The target was the competence/damage-inducible protein CinA-like protein from Pseudomonadota.

Target sequence: MLVTDAQLQQLATRVAAALSARAWRLVTAESLTGGQIAKVCTDIPGSSAWFDRAFVTYSPQAKQEMLGLSSELLERAGIVSEAVAAAMASAALARSQAEVSIAVTGVAGPGGGSAQTPVGTLCCAWMDRDRLAEKQPPQVETCHFNGDRDQVRRQSVQYSLARLLDILA

Starting nanobody sequence: EVQLVESGGGLVKPGGSLRLSCAASGFISSDSIKFWFRQAPGKEREFVSAIDYDGSTLYADSVKGRFTISRDNAKNSLYLQMNSLRAEDTAVYYCVTRQVLGGEIFKYWGQGTLVTVSS

Predicted complex (target, then binder):
Amino acid sequence: MLVTDAQLQQLATRVAAALSARAWRLVTAESLTGGQIAKVCTDIPGSSAWFDRAFVTYSPQAKQEMLGLSSELLERAGIVSEAVAAAMASAALARSQAEVSIAVTGVAGPGGGSAQTPVGTLCCAWMDRDRLAEKQPPQVETCHFNGDRDQVRRQSVQYSLARLLDILA
Amino acid sequence: EVQLVESGGGLVKPGGSLRLSCAASGFISSDSIKFWFRQAPGKEREFVSAIDYDGSTLYADSVKGRFTISRDNAKNSLYLQMNSLRAEDTAVYYCVTRQVLGGEIFKYWGQGTLVTVSS
């Protein structure tokens, strides 16, 4: 079943409440989702109280220029990897005024898949300043979604925000 | 050193109104975010309202339509107009300011002002 705009808005409203309860702001680093996490968050009126900024690093060069990821990392780990997602989350956090970050990279399709990273793959990372202060790494997960390009992107937005709620709980 | 002092709390009947004030001293960045939080006896602290540098506001569902956050930047003051008060609004209300200075995030809390809604 397709993830709906209404479901995403309801989820973003819950994220707003959770972040506001901590007086925290969110930063995002997005590749496959094209800025849709930021769009869903900022659809909520008053979101500037809990949403800081987004980095839409759609190309490998954008990941290097905007987030300072090395070409060595991108070549070694691959653009769609937990290592790259983790680096994106850490770099976004460092380049922002936020307490917590989400990073997503993956293969929305219909093309671009491989045996290691088939179409529908999401690598997602979450980082926060408390973990940074305690020298803990970003939390990372790999997911595999079914559906077309739009469905994969919407599930990626849903999953990343839902897991943020679990992390904030 | 930033200090926040709340005032305007007191005893009020259900359905009544109160206006809380928060006076800030010390340096407050123009892009700071200001909040009201509250804590009822025996409960966890909860978010009430926020106002952003551009005047955008956010409210908890439980107070939406009844409470109005506002500010006066010239006086370094934050306000909470509370209308249609209910017993469940009884709590200590805290003024909070979040700002970034030199790349670091600072959160300042006032000592609180008590609001009691009772017959």
């Amino acid at each position: 079943m397709l993830v709906t705009d209404a479901q995403l808005q309801q989820l973003a409203t819950r994220v707003a409440a959770a972040l506001s309860a901590r007086a925290w702001r969110l930063v995002t680093a997005e590749s496959l989702t094209g800025g849709q996490i930021a769009k869903v968050c900022t659809d909520i009126p008053g979101s500037s109280a809990w949403f800081d900024r987004a980095f839409v690093t759609y190309s490998p060069q954008a990941k290097q220029e905007m987030l300072g990821l090395s070409s060595e990392l991108l070549e070694r780990a691959g653009i769609v990897s937990e290592a790259v997602a983790a680096a994106m989350a850490s770099a976004a956090l460092a380049r922002s005024q936020a307490e917590v970050s989400i990073a997503v990279t993956g293969v929305a399709g219909p093309g671009g898949g491989s045996a290691q990273t088939p179409v529908g793959t999401l690598c997602c990372a979450w980082m926060d300043r408390d973990r940074l202060a305690e020298k803990q790494p970003p939390q990372v997960e790999t997911c595999h979604f079914n559906g077309d390009r739009d469905q994969v992107r919407r599930q990626s937005v849903q999953y990343s925000l839902a897991r943020l709620l679990d992390i904030l709980a | 050193e930033v200090q926040l002092v709340e005032s305007g709390g007191g005893l009020v009947k259900p359905g009544g109104s109160l206006r809380l004030s928060c006076a800030a001293s010390g340096f407050i960045s123009s892009d700071s975010i200001k909040f009201w939080f509250r804590q009822a006896p025996g409960k966890e602290r909860e978010f009430v309202s926020a106002i952003d540098y551009d005047g955008s506001t956010l409210y908890a569902d439980s107070v939406k339509g009844r409470f109005t956050i506002s500010r006066d930047n010239a006086k370094n003051s934050l306000y909470l107009q509370m209308n249609s008060l209910r017993a469940e609004d009884t709590a200590v209300y805290y003024c909070v300011t979040r700002q970034v200075l030199g790349g670091e995030i600072f959160k300042y809390w006032g000592q609180g002002t008590l609001v009691t809604v009772s017959s």

All structures were computed rather than measured, so every effect on binding is a prediction.

## Design 1: position 100

The starting nanobody, numbered sequentially along its chain, was the first template, meaning the best design so far. It received isoleucine in place of Val100, a CDR3 residue resting against target Gln97. Predicted binding was weaker. Isoleucine still met Gln97, so the contacts did not explain the loss.

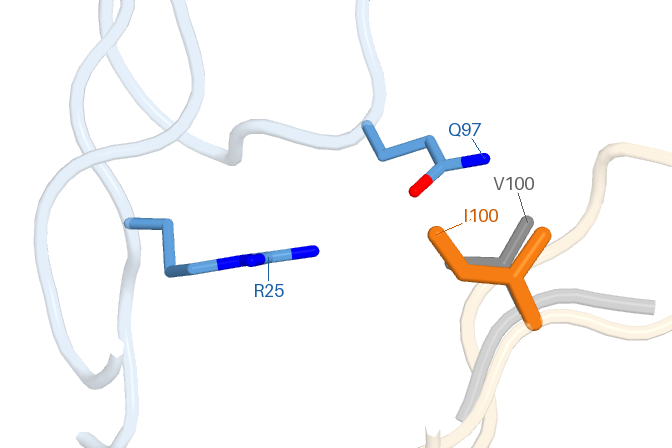
Isoleucine (orange) in place of Val100 (gray), with target Arg25 and Gln97 (blue). Throughout, dashed lines are the polar contacts of just the one model drawn; the text goes by what most predictions agree on, which may be fewer bonds.

## Design 2: position 105

Arginine went in place of Ile105, which lay in CDR3 against target Glu99 and Arg129. This was predicted to destabilize the complex greatly. The nanobody could not be placed reliably. Arginine might have paired with the glutamate, but repulsion from Arg129 or lost nonpolar packing may have mattered more.

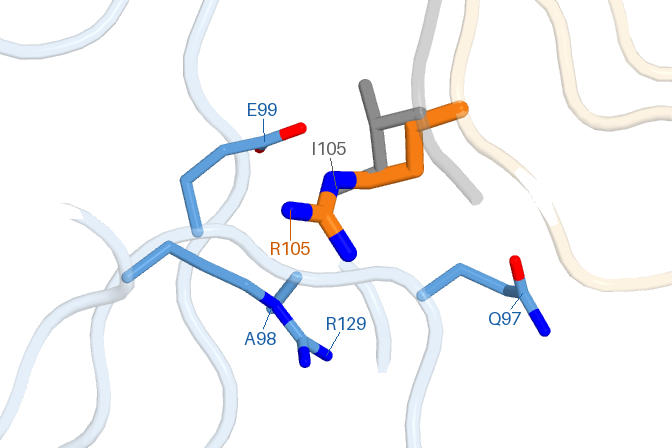
Arginine in place of Ile105, with target Glu99 and Arg129.

## Design 3: position 52

CDR2 received tryptophan in place of Asp52, which formed a salt bridge with target Arg25 and both touched and hydrogen-bonded to target Ser48. Predicted binding was far weaker. No dependable arrangement emerged, perhaps because the large ring fitted poorly where a small carboxylate had made polar contacts.

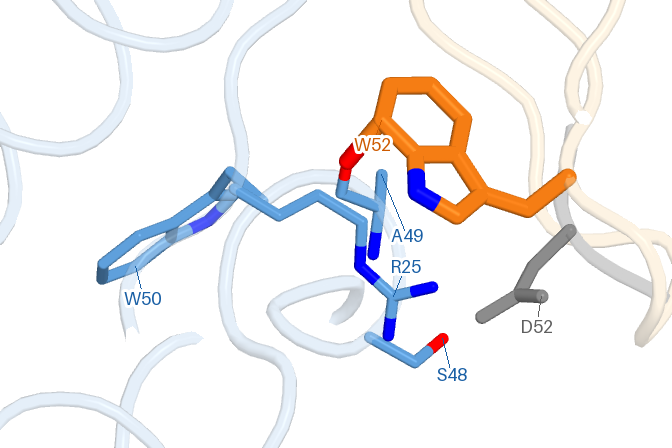
Tryptophan in place of Asp52, with target Arg25 and Ser48.

## Design 4: positions 58 and 105

This design combined asparagine in place of Leu58 with valine in place of Ile105. The CDR2 leucine only grazed target Ser20, Pro45, Gly46 and Trp50, while the isoleucine leaned on target Glu99 and Arg129. The result was expected to be a much weaker binder, and its placement was uncertain. Both substitutions removed nonpolar surface, but their effects could not be separated.

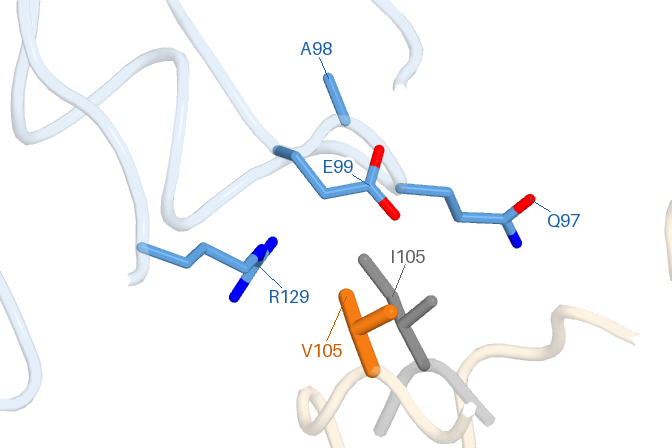
Valine in place of Ile105, with target Glu99 and Arg129.

## Design 5: position 98

Lysine was put in place of Arg98. This CDR3 arginine formed a salt bridge with target Glu99, hydrogen-bonded to the backbone of target Gln97 and lay against target Arg25 despite their like charges. Predicted binding became far weaker, with no trustworthy bound structure. Charge alone was apparently insufficient, as lysine lacks arginine's flat, multiply hydrogen-bonding guanidinium group.

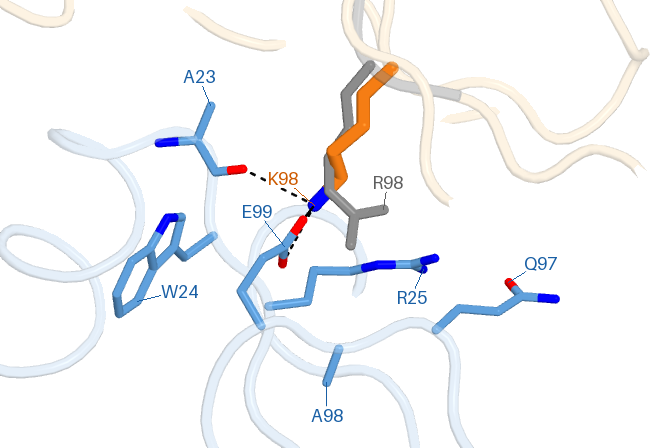
Lysine in place of Arg98, with target Arg25, Gln97 and Glu99.

## Design 6: position 107

CDR3 received tyrosine in place of Lys107. On the target, the lysine touched Ala23, hydrogen-bonded to the backbones of Arg22 and Ala23, and formed a salt bridge with Glu99. The substitution was predicted to stabilize the complex, and this design became the template.

Tyrosine lay against Glu99 and hydrogen-bonded to it, while the nanobody's framework Phe37 gained contact with target Ala23. A ring offering both a packing surface and a hydroxyl may have suited this spot better than a flexible charged chain.

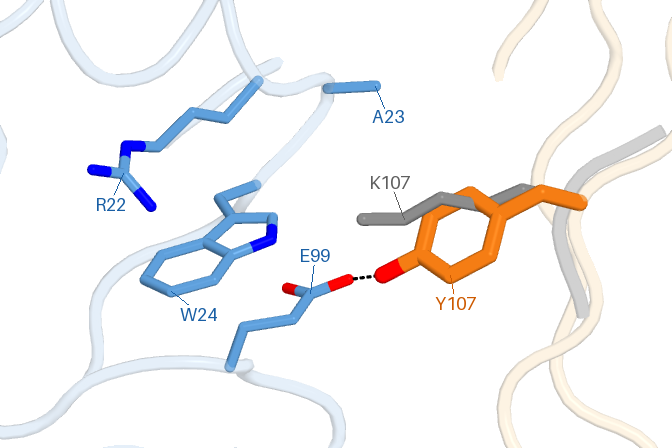
Tyrosine in place of Lys107, with target Arg22, Ala23 and Glu99.

## Design 7: position 98

The new template received phenylalanine in place of Arg98, which still engaged target Arg25, Gln97 and Glu99. A much weaker binder was expected. Its contacts could not be assigned, but a phenyl ring can supply neither the salt bridge nor the backbone hydrogen bond, a likely reason for the loss.

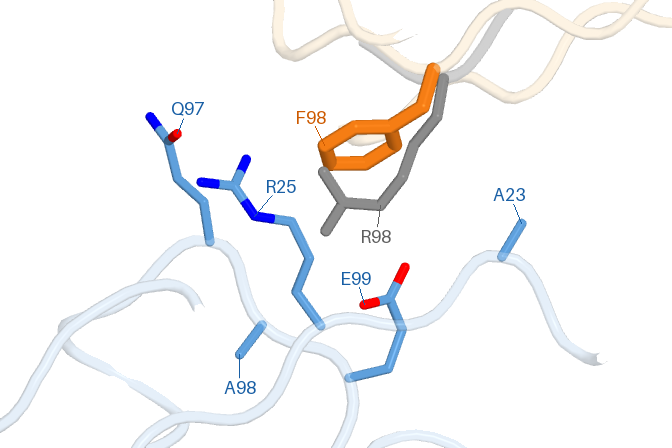
Phenylalanine in place of Arg98, overlaid on the template's pose, with target Arg25, Gln97 and Glu99.

## Design 8: position 33

Phenylalanine went in place of Ile33, a CDR1 residue nestled against target Arg25 and Ala49. This was predicted to destabilize the complex severely. The binding geometry was unresolved, possibly because the larger, rigid ring did not fit the space that isoleucine had filled.

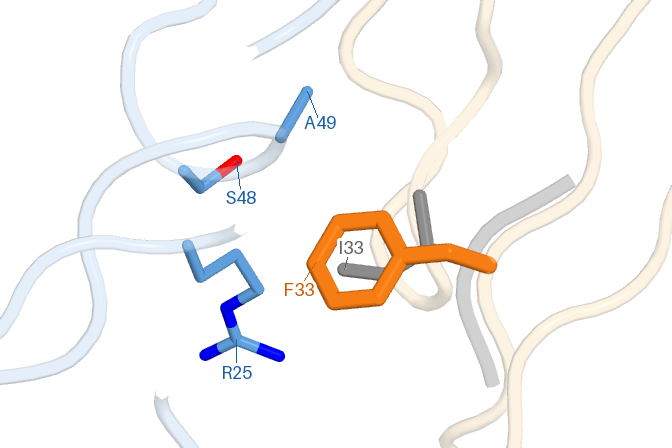
Phenylalanine in place of Ile33, with target Arg25 and Ala49.

## Design 9: position 52

Histidine was tried in place of Asp52, which in this template touched and hydrogen-bonded to target Ser48. Predicted binding was much weaker, and no convincing complex formed. Histidine can also make hydrogen bonds, so aspartate's small size or negative charge probably mattered beyond polarity alone.

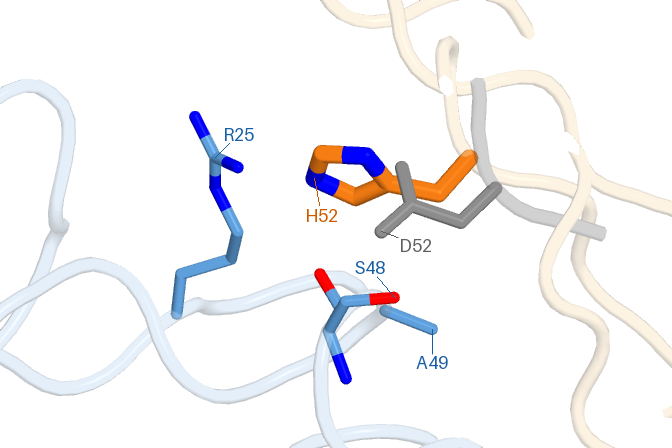
Histidine in place of Asp52, with target Arg25 and Ser48.

## Design 10: positions 105 and 107

Alanine in place of Ile105 accompanied lysine in place of Tyr107. The isoleucine had contacted target Glu99 and Arg129, and the tyrosine had touched and hydrogen-bonded to Glu99. The design was expected to be a far weaker binder and had no reliable placement. It differed from the starting nanobody only by Ala105, which suggested that losing isoleucine's packing was costly in itself.

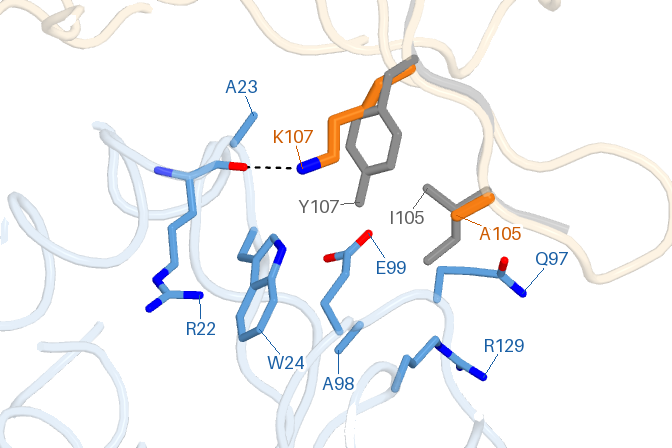
Alanine in place of Ile105 and lysine in place of Tyr107, with target Ala23, Glu99 and Arg129.

## Design 11: positions 33 and 58

Phenylalanine in place of Ile33 was paired with asparagine in place of Leu58. The isoleucine sat against target Arg25 and Ala49, while the leucine skimmed target Ser20, Pro45, Gly46 and Trp50. Predicted binding was far weaker, with the orientation left uncertain. Phe33 had done as much alone, so the asparagine's role remained unknown.

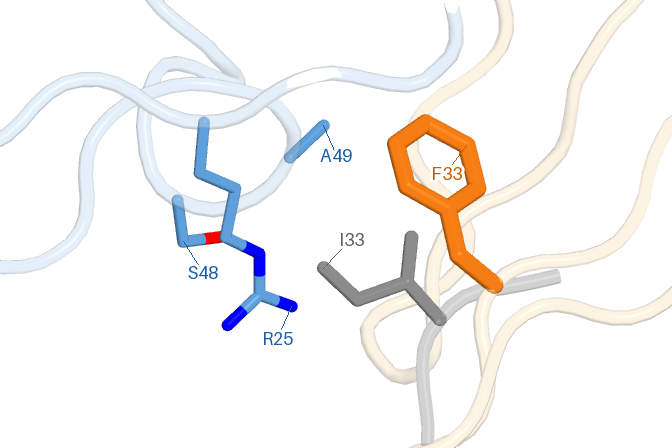
Phenylalanine in place of Ile33, with target Arg25, Ser48 and Ala49.

## Design 12: position 35

CDR1 received tyrosine in place of Phe35, whose ring rested on target Ala23. Predicted binding was stronger, and Tyr35 joined Tyr107 in the template. The ring kept its contact, and nanobody Asp52 gained one with target Ala49. No hydrogen bond to the target appeared for the hydroxyl, so the benefit may have come from a subtle shift in fit.

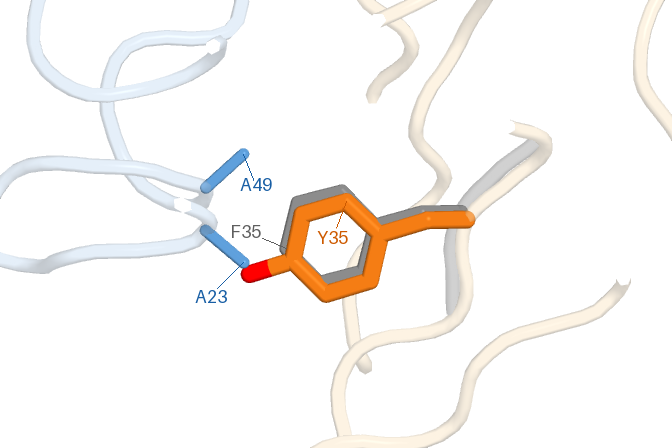
Tyrosine in place of Phe35, with target Ala23 and Ala49.

## Design 13: positions 56 and 107

This design carried methionine in place of Ser56 and leucine in place of Tyr107. The CDR2 serine brushed target Gly46 and Ser48, and the tyrosine hydrogen-bonded to target Glu99. The pair was predicted to destabilize the complex greatly.

Methionine settled against target Gly46 and leucine against target Ala23, but the hydrogen bond was gone, as was nanobody Asp52's contact with target Ala49. The new packing perhaps failed to offset those losses, although neither substitution was tested alone.

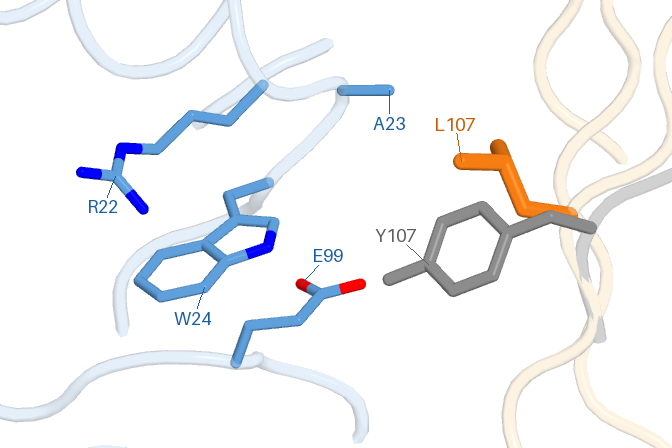
Leucine in place of Tyr107, with target Ala23 and Glu99.

## Design 14: positions 34 and 57

Methionine went in place of Lys34 in CDR1, and alanine in place of Thr57 in CDR2. The lysine had no consistent target contact, and the threonine only grazed target Gly46. This design was expected to be a stronger binder and became the template.

Methionine likewise lacked a lasting contact, and alanine just reached target Pro45 and Gly46. Nanobody Asp52 stopped packing against target Ser48 and Ala49 but kept its hydrogen bond. These contacts did not explain the gain, and neither substitution could be credited separately.

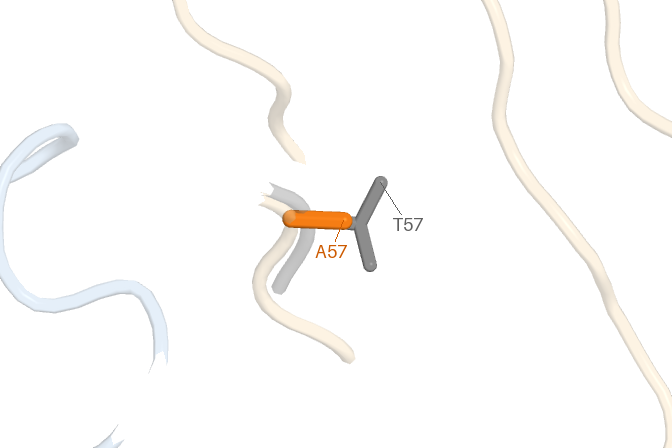
Alanine in place of Thr57, with no target residue near enough to be drawn.

## Design 15: position 98

Valine was put in place of Arg98, which now hydrogen-bonded to the target backbone at both Ala23 and Gln97 while retaining its contacts with Arg25 and Glu99. Predicted binding was much weaker, and no credible docking emerged. A short nonpolar branch presumably left the arginine's polar partners unsatisfied.

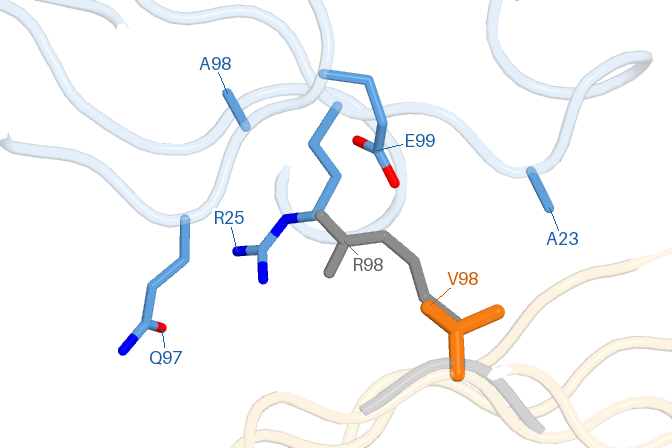
Valine in place of Arg98, overlaid on the template's pose, with target Ala23, Gln97 and Glu99.

## Design 16: position 98

Tyrosine was tried in place of Arg98, the link to target Ala23, Arg25, Gln97 and Glu99. It was predicted to destabilize the complex severely, and new contacts could not be established. Although flat and able to hydrogen-bond, tyrosine probably could not replace a charged group with several donors.

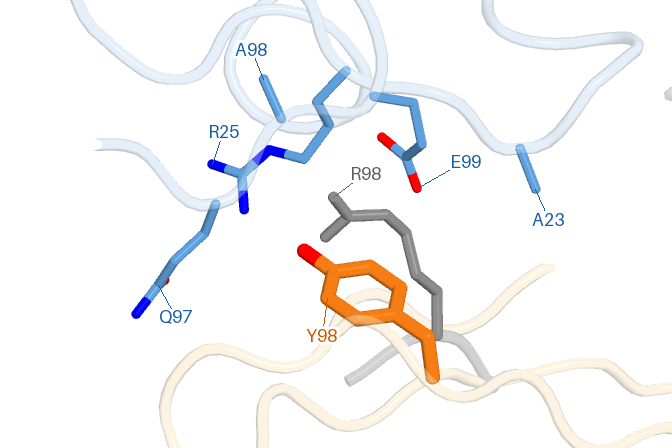
Tyrosine in place of Arg98, overlaid on the template's pose, with target Arg25, Gln97 and Glu99.

## Design 17: position 52

Leucine went in place of Asp52, the hydrogen-bond partner of target Ser48. A far weaker binder was expected, and its position on the target was unclear. Leucine branches like aspartate but has no polar side-chain atoms, again suggesting a need for the compact carboxylate.

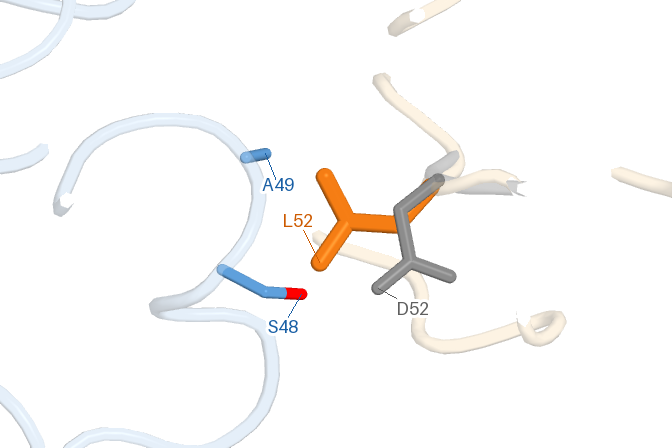
Leucine in place of Asp52, overlaid on the template's pose, with target Ser48 and Ala49.

## Design 18: position 35

The template received tryptophan in place of Tyr35, which lay against target Ala23. Predicted binding was far weaker, with no well-defined complex. Since phenylalanine and tyrosine had both been accommodated, the fused rings were probably too bulky.

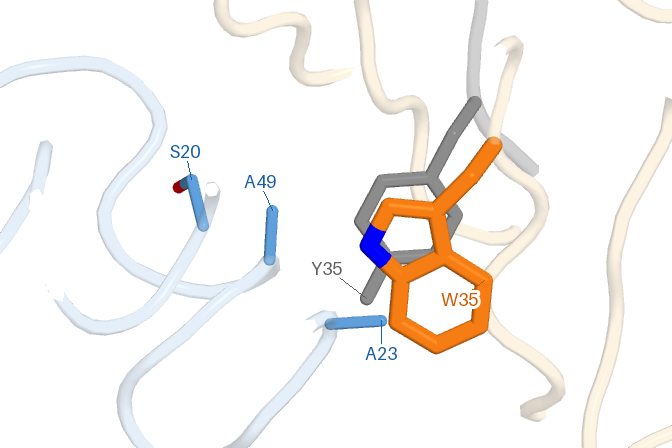
Tryptophan in place of Tyr35, with target Ser20, Ala23 and Ala49.

## What the predictions favored

Design 14 was the best overall, carrying Met34, Tyr35, Ala57 and Tyr107. Its predicted binding was far stronger than the starting nanobody's, and its interface was modeled with moderate confidence.

Final sequence: EVQLVESGGGLVKPGGSLRLSCAASGFISSDSIMYWFRQAPGKEREFVSAIDYDGSALYADSVKGRFTISRDNAKNSLYLQMNSLRAEDTAVYYCVTRQVLGGEIFYYWGQGTLVTVSS

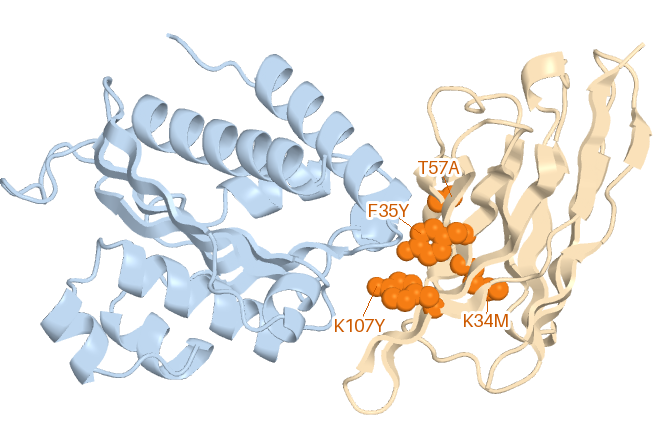
The final complex, with the target pale blue, the nanobody pale orange and the substituted side chains as orange spheres.

In CDR3, the predictions favored arginine at 98 to link target Glu99 with the backbone at Ala23 and Gln97, and tyrosine at 107 to cover Ala23 and hydrogen-bond to Glu99. They preferred valine at 100 against target Gln97 and isoleucine at 105 against target Glu99 and Arg129.

Elsewhere they favored isoleucine at 33 against target Ala49, tyrosine's single ring at 35 over target Ala23, and a small, acidic aspartate at 52 beside target Ser48. The nanobody's framework Phe37 and Phe47 met target Ala21 and Ser20, respectively, but were never varied. Its Met34 and Ala57 were supported only as a pair.

The predictions argued against replacing the nanobody's Arg98, even with lysine, or its Asp52. They also disfavored bulkier side chains at 33 and 100, tryptophan at 35, and arginine or alanine at 105.